# Minibinder variants against a Peribacillus simplex core-binding domain protein

Target, a core-binding (CB) domain-containing protein from Peribacillus simplex: MFIKDLLKEFTFDLQIKNYSKRTIETYNYNVGQLINFLETHHDISDVEDVSSLHIKKFIQYQKEIGNKPNYINTIIKSLRAFYSYLVNEEYVSLNALAKIKLLKEDKIVIKTFTDKIASMWQSTLNRRFFMLIKSAGIRPVNFLSLVQG

Starting binder, 72 residues in three helices: PSEVEKLFEEISELIEELKKEAGPELAEALYKILRHLIRLSKIMSEEETIETAYAFIDFLKFAIKEYRERRQ

The predicted pose of the binder on its target:
Amino acid sequence: MFIKDLLKEFTFDLQIKNYSKRTIETYNYNVGQLINFLETHHDISDVEDVSSLHIKKFIQYQKEIGNKPNYINTIIKSLRAFYSYLVNEEYVSLNALAKIKLLKEDKIVIKTFTDKIASMWQSTLNRRFFMLIKSAGIRPVNFLSLVQG
Amino acid sequence: PSEVEKLFEEISELIEELKKEAGPELAEALYKILRHLIRLSKIMSEEETIETAYAFIDFLKFAIKEYRERRQ
């Protein structure tokens, strides 16, 4: 089966589960980057021809074009969700993402980003958002950890 | 749609844009916060809801910009 057709089935399944249009577009965009890489660099369009080695080459390609670990990790997470769907629906017997680890992220950039966010929280407007986070039952330190990635 | 509803829609769109940069875990937390704001808007004044929504939007725009700079 063609990977692009399976992506359409995956996005339809997300629609049934009441995911937002924007969330579905994000999965479609990230999985679409893998599909484009496989077609252009390996002449692969059938899901049965994709191995974990191809996923590793895709990650290497993402590094080579200058994408940072944080961004590449968002793509890997989307691919994990897609391949979980493919395995659960029995389109593939092996999960090509099963042994793919997230990349180590640059902590120095994350620290500077957190300092900028902390500075923004001193204003009255950003204080309202901070209070909203607390009222939602989310501890600010846990939220900042998520932002750091 | 009402002014408040337009702001909630903008927040949802910005969360999706940030998800492309930062991944699904942060986006899930932000959607939880948005759902909470929607619930609170039923007992908050319209003015407080709008101000809180703008604060949420300001954070999202800032975060998207910073994540894109990290990508480049």

The site was largely helical. It spanned the target's Asn18 to Tyr27, a patch around Asn70, and a stretch from Glu105 to the C-terminus that mixed hydrophobic and charged side chains. All structures and outcomes here came from computation, not experiment. Each variant was made from the incumbent, the best design up to that point.

Variant 1. With tryptophan in place of Ala55 and phenylalanine in place of Tyr67, both in binder helix 3, predicted binding was inferior to that of the starting design. Neither design settled into a reliable pose, so contacts could not explain the loss. The starting design remained the incumbent.

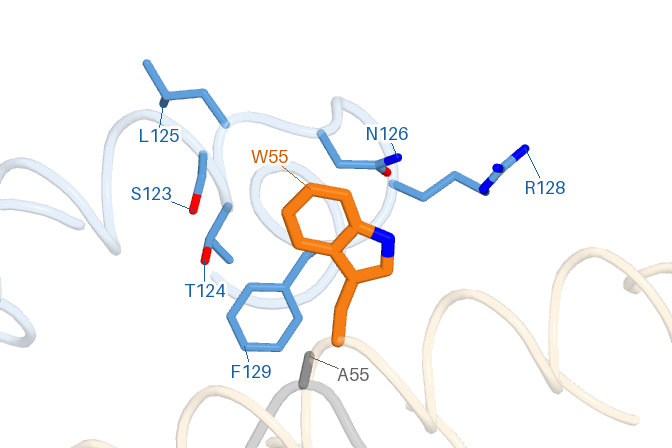
Tryptophan in place of Ala55 near target Leu125, Asn126, Arg128 and Phe129, with the old side chain gray, the new one orange and target residues blue. Throughout, dashed lines are the polar contacts of just the one model drawn; the text goes by what most predictions agree on, which may be fewer bonds.

Variant 2. With proline in place of Glu25 in helix 2, the binder showed parity with the incumbent in predicted affinity. The proline only grazed target Arg22 and Leu146, and the incumbent offered no dependable pose for comparison. The swap was not kept.

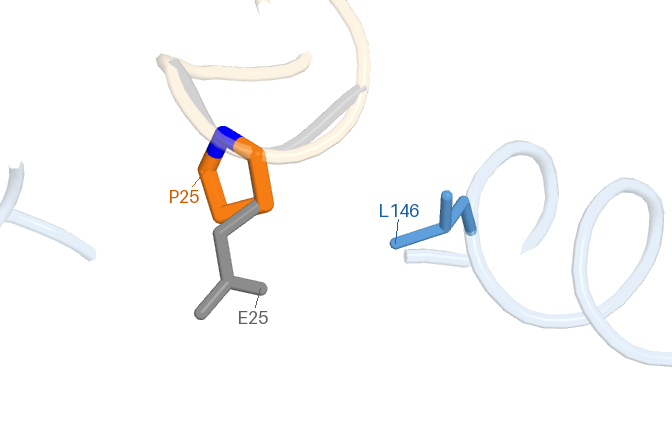
Proline in place of Glu25 beside target Leu146, with the old binder laid onto the new pose.

Variant 3. Glutamate in place of Lys19 in helix 1 and histidine in place of Lys32 in helix 2 produced tighter predicted binding. The binder now had a defined pose, in which His32 hydrogen-bonded to the backbone of target Ala136 and rested against Ile138. Binder Glu19 made no lasting contact. A ring that can both pack and hydrogen-bond plausibly suited this spot, although neither swap was tested alone. This became the incumbent.

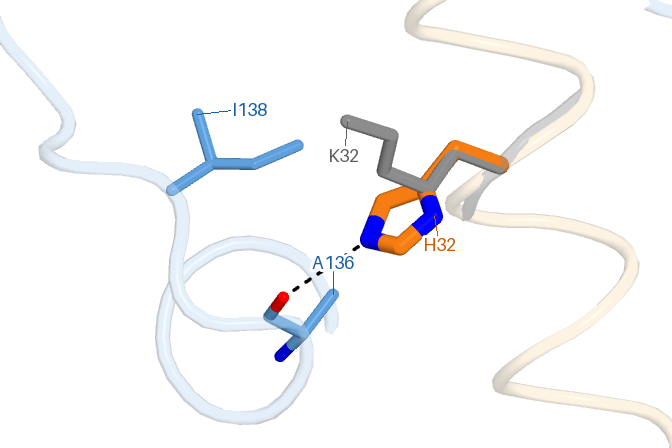
Histidine in place of Lys32 beside target Ala136 and Ile138, with the old binder laid onto the new pose.

Variant 4. The form with asparagine in place of Pro24 in helix 2 was predicted to perform on a par with the incumbent. Proline had made no stable contact, whereas asparagine lay against target Thr23. The added contact brought no evident benefit, and proline stayed.

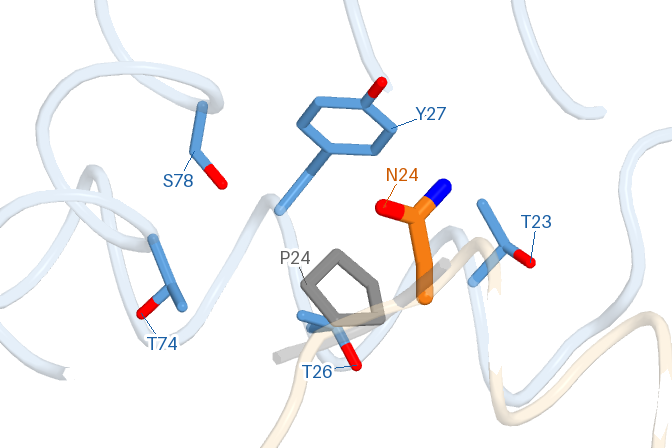
Asparagine in place of Pro24 near target Thr23, Thr26 and Tyr27.

Variant 5. With threonine in place of Ala29 in helix 2 and leucine in place of Ala63 in helix 3, modelled binding was superior to the incumbent's. Ala29 had only brushed target Ile138 and Leu146, while threonine packed against Phe143 and Leu146. Leu63 reached target Val147, which alanine had not. Binder Glu69 also gained a salt bridge to target Lys116, though binder Ala55 and Phe59 each lost a contact. The larger side chains probably filled space against the hydrophobic C-terminal helix, but their shares could not be separated. Both were carried forward.

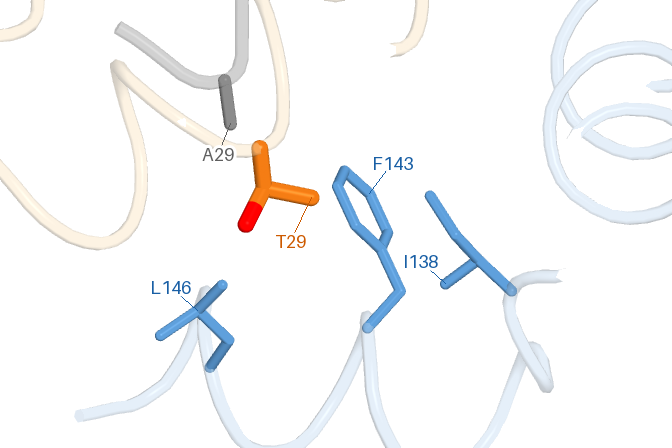
Threonine in place of Ala29 near target Ile138, Phe143 and Leu146.

Variant 6. Serine in place of Ala55 left predicted affinity level with the incumbent's. Alanine had skimmed target Leu125, Asn126, Arg128 and Phe129. Serine packed against Phe129 and hydrogen-bonded to its backbone. A hydroxyl gives up water to make such a bond, which may explain the even result. Alanine was retained.

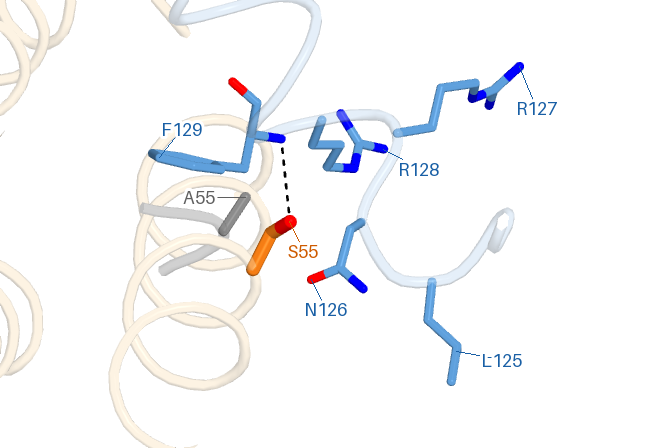
Serine in place of Ala55 near target Leu125, Asn126, Arg128 and Phe129.

Variant 7. Threonine in place of Glu16 in helix 1 produced equivalent predicted binding. Both side chains lay against target Arg22, suggesting that this contact did not depend on a negative charge. The incumbent stood.

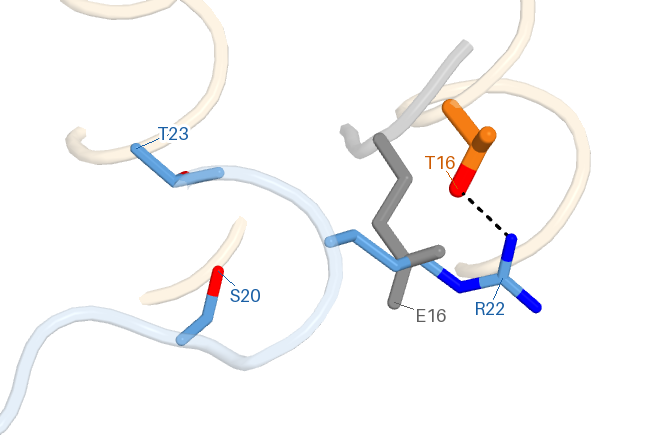
Threonine in place of Glu16 near target Ser20, Arg22 and Thr23.

Variant 8. The form with glutamine in place of Glu51 and tryptophan in place of Ala55, both in helix 3, was predicted to perform worse than the incumbent. Glu51 had formed a salt bridge with target Arg128, which neutral glutamine hardly reached. Tryptophan packed against target Leu125, Asn126 and Phe129, but binder Thr52 and Phe56 came off Leu132, and binder Leu26 came off Phe143. The lost charge, the added bulk or both could have been responsible. Neither swap was kept.

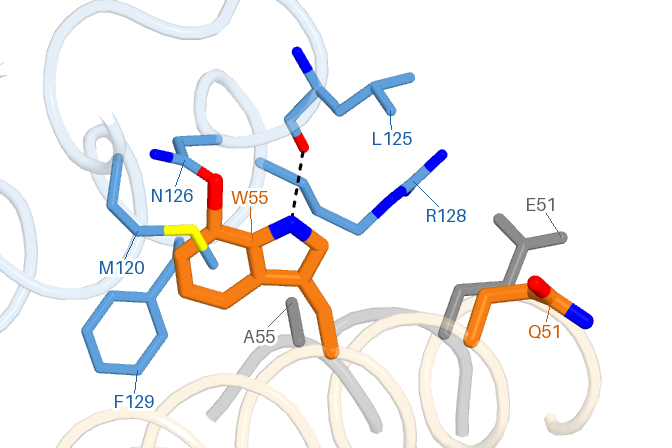
Glutamine in place of Glu51 and tryptophan in place of Ala55 near target Leu125, Asn126, Arg128 and Phe129.

Variant 9. With aspartate in place of Glu28 in helix 2, computed binding was indistinguishable from the incumbent's. The shorter acid still lay against target Tyr19 but lost glutamate's hydrogen bond to it, so that bond seemed to contribute little. Glutamate stayed.

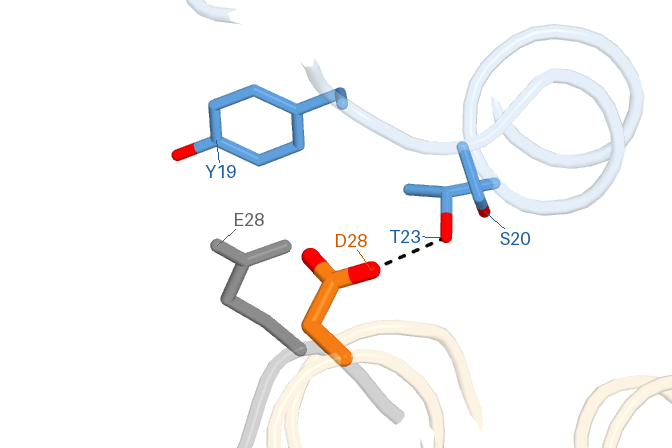
Aspartate in place of Glu28 near target Tyr19, Ser20 and Thr23.

Variant 10. With asparagine in place of Arg71 at the end of helix 3, the binder showed a gain in predicted affinity. Arginine had leaned on target Asn70, and the new residue hydrogen-bonded to it through its own backbone. A shorter side chain may have let the helix end sit more favorably. Helix 1 also rearranged its contacts, with binder Glu16 moving from target Arg22 to Tyr19 and Ser20, so the cause may not have been purely local. This became the incumbent.

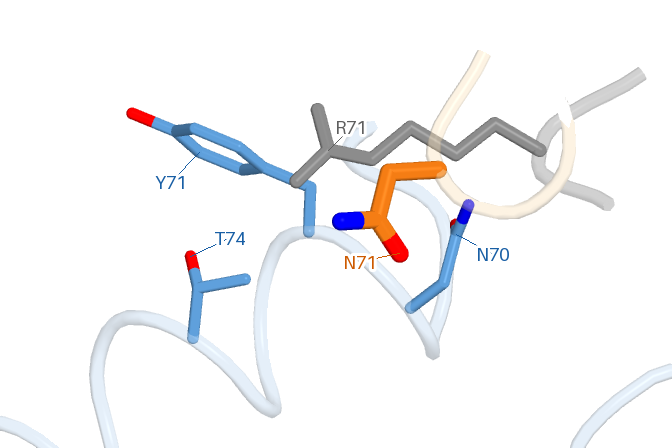
Asparagine in place of Arg71 near target Asn70, Tyr71 and Thr74.

Variant 11. Aspartate in place of Ala22 in helix 1 and tryptophan in place of Tyr67 produced much looser predicted binding. The backbone of Ala22 had hydrogen-bonded to target Lys77, whereas aspartate merely grazed Thr74. Tyr67 had packed against target Phe113 and hydrogen-bonded to the backbone of Val147. Tryptophan, larger and without the hydroxyl, did neither and lay against target Asn70 instead. Either swap could have driven the loss, and both were dropped.

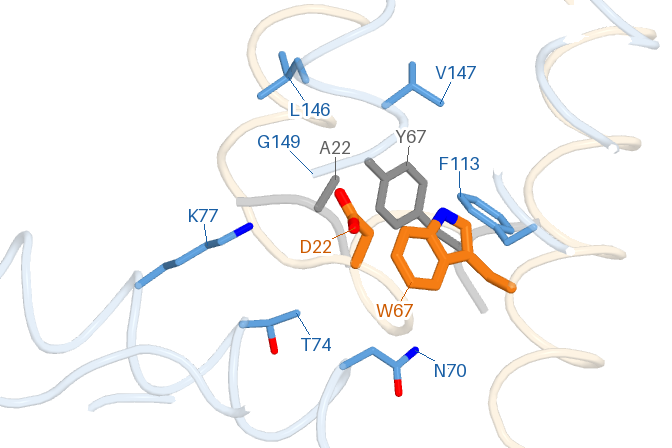
Aspartate in place of Ala22 and tryptophan in place of Tyr67 near target Asn70, Thr74, Lys77, Phe113 and Val147.

Variant 12. The form with isoleucine in place of Phe56 in helix 3 was predicted to perform about as well as the incumbent. Isoleucine kept the contact with target Phe129 but lost that with Leu132. Binder Glu16 meanwhile traded target Tyr19 and Ser20 for a salt bridge with Arg22. A smaller hydrophobic side chain appeared adequate at position 56, but the swap was not adopted.

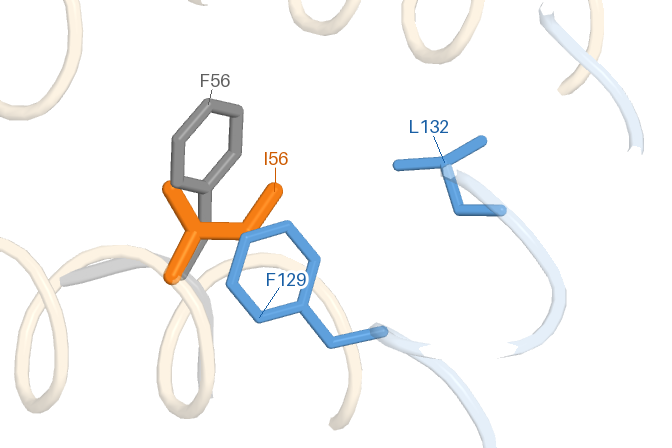
Isoleucine in place of Phe56 beside target Phe129 and Leu132, with the old binder laid onto the new pose.

Variant 13. With aspartate in place of Glu66 in helix 3, modelled binding was far inferior to the incumbent's. Glutamate had packed along target Phe113, Lys116 and Ile117 while forming a salt bridge with Lys116. Aspartate kept the bridge but packed only against Phe113, and the pose shifted. Charge alone was apparently not enough: glutamate's extra methylene probably supplied both reach and packing surface. Glutamate stayed.

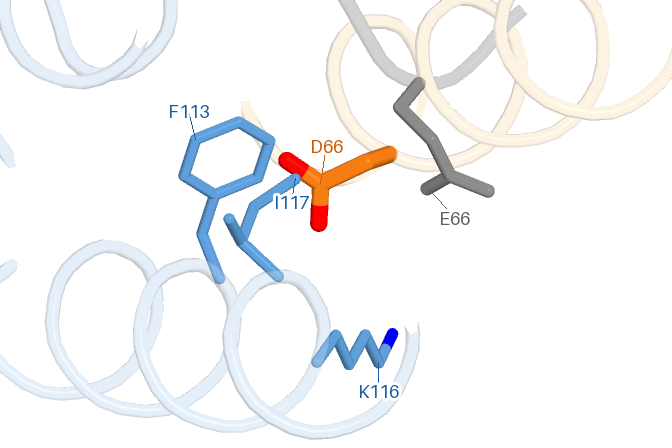
Aspartate in place of Glu66 near target Phe113, Lys116 and Ile117.

Variant 14. With isoleucine in place of Glu3 in helix 1, the binder showed higher predicted affinity than the incumbent. Neither residue made a lasting contact with the target. Elsewhere, binder Arg70 gained a hydrogen bond to target Asn70 and packing against Val109, and binder Glu16 returned to target Arg22. The effect was presumably indirect, and the contacts did not show how it arose. This became the incumbent.

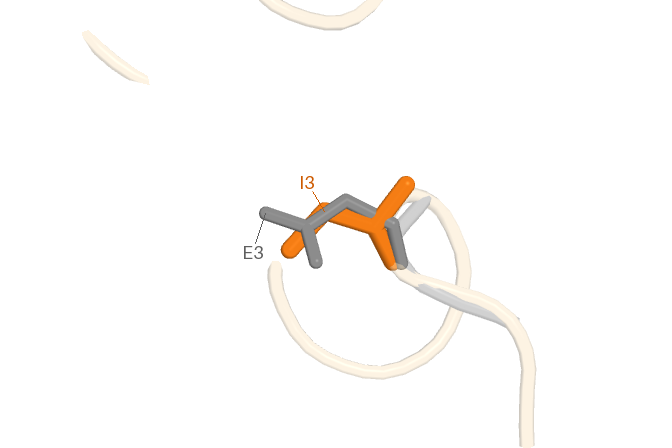
Isoleucine in place of Glu3, with the old binder laid onto the new pose and no target residue near enough to draw.

Variant 15. Aspartate in place of Thr52 and glutamine in place of Phe62, both in helix 3, produced looser predicted binding. Position 52 exchanged packing against target Leu132 for a salt bridge with Arg128. Phe62 had covered target Ile117 and Met120, while glutamine reached only Met120. Binder Phe59 also came off target Leu125. The new bridge seemingly could not repay the lost hydrophobic packing, though neither swap was isolated. Both were discarded.

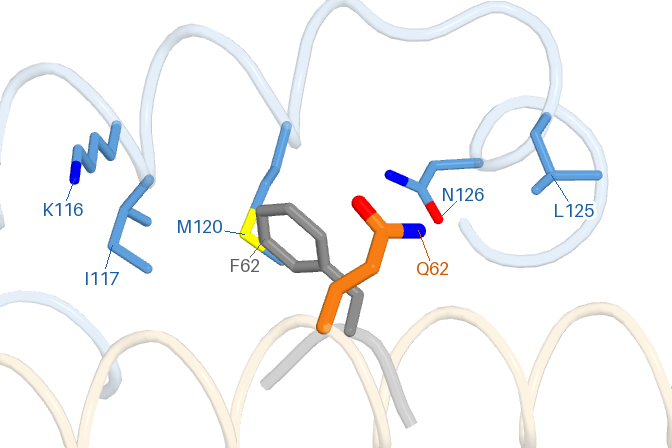
Glutamine in place of Phe62 near target Lys116, Ile117 and Met120.

Variant 16. The form with serine in place of Phe59 in helix 3 was predicted to perform far worse than the incumbent. The ring had sat among target Met120, Leu125, Phe129 and Phe143, and serine touched only Phe129. Binder Leu63 also lost target Val147, which binder Tyr67 now packed against. A small polar side chain probably left this hydrophobic pocket mostly empty. Phenylalanine was retained.

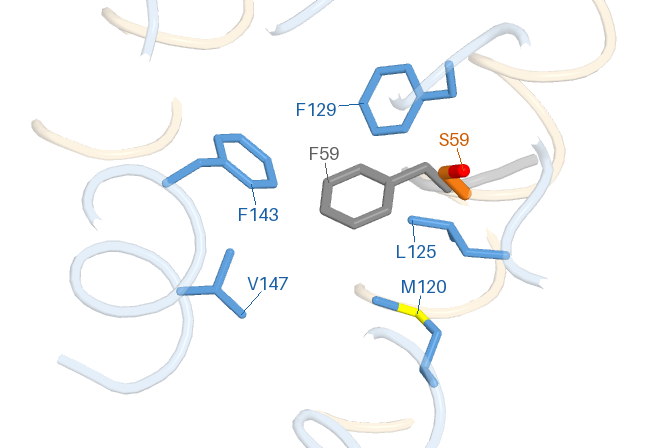
Serine in place of Phe59 among target Met120, Leu125, Phe129, Phe143 and Val147.

Variant 17. With asparagine in place of Glu51, computed binding was inferior to the incumbent's. Asparagine still lay against target Arg128 but could not form the salt bridge, and binder Arg70 lost its contacts with target Asn70 and Val109. Taken with variant 8, this suggested that an acid suited position 51 better than a neutral amide. The swap was not kept.

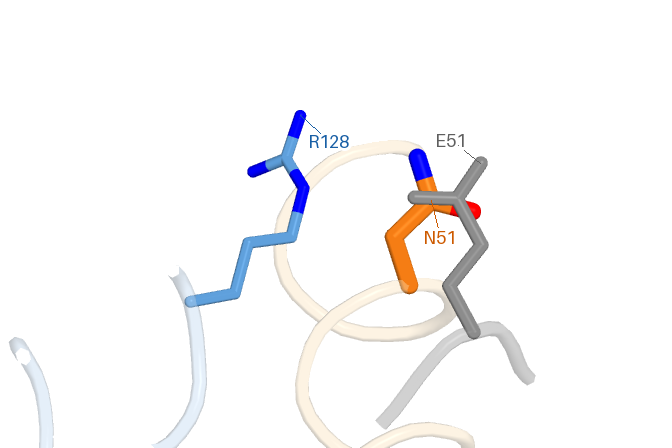
Asparagine in place of Glu51 beside target Arg128.

The best design overall was variant 14, which carried Ile3, Glu19, Thr29, His32, Leu63 and Asn71. It had a confidently modelled interface and was predicted to bind far better than the starting design.

Final binder: PSIVEKLFEEISELIEELEKEAGPELAETLYHILRHLIRLSKIMSEEETIETAYAFIDFLKFLIKEYRERNQ

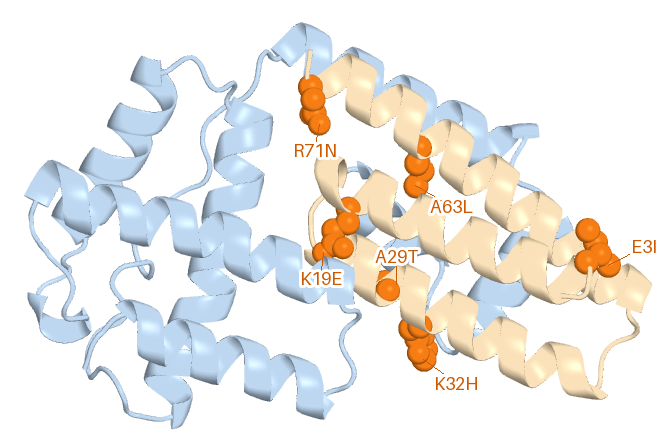
The whole final complex, with the target pale blue, the binder pale orange and side chains that differ from the start shown as orange spheres.

The predictions favored a hydrophobic core on binder helices 2 and 3, edged with polar contacts. The clearest needs were a large hydrophobic side chain like Phe59 among target Met120, Leu125, Phe129 and Phe143, a full-length glutamate at binder position 66 for target Lys116, and an acid at 51 for target Arg128. Asparagine was preferred to arginine at 71, beside target Asn70, and isoleucine to glutamate at 3, away from the interface.

Support from paired swaps was less certain. It favored binder Thr29 and Leu63 against target Phe143, Leu146 and Val147, His32 at target Ala136 and Ile138, Phe62 over target Ile117 and Met120, and Tyr67 between target Phe113 and Val147. Binder positions 16, 24, 25, 28 and 56 tolerated the swaps tried, and 55 accepted alanine or serine.

The predictions argued against shortening Glu66, neutralizing Glu51 and putting small or polar residues where hydrophobic packing had been, and more tentatively against tryptophan at 55 or 67. An extra hydrogen bond or salt bridge did not by itself ensure better predicted binding.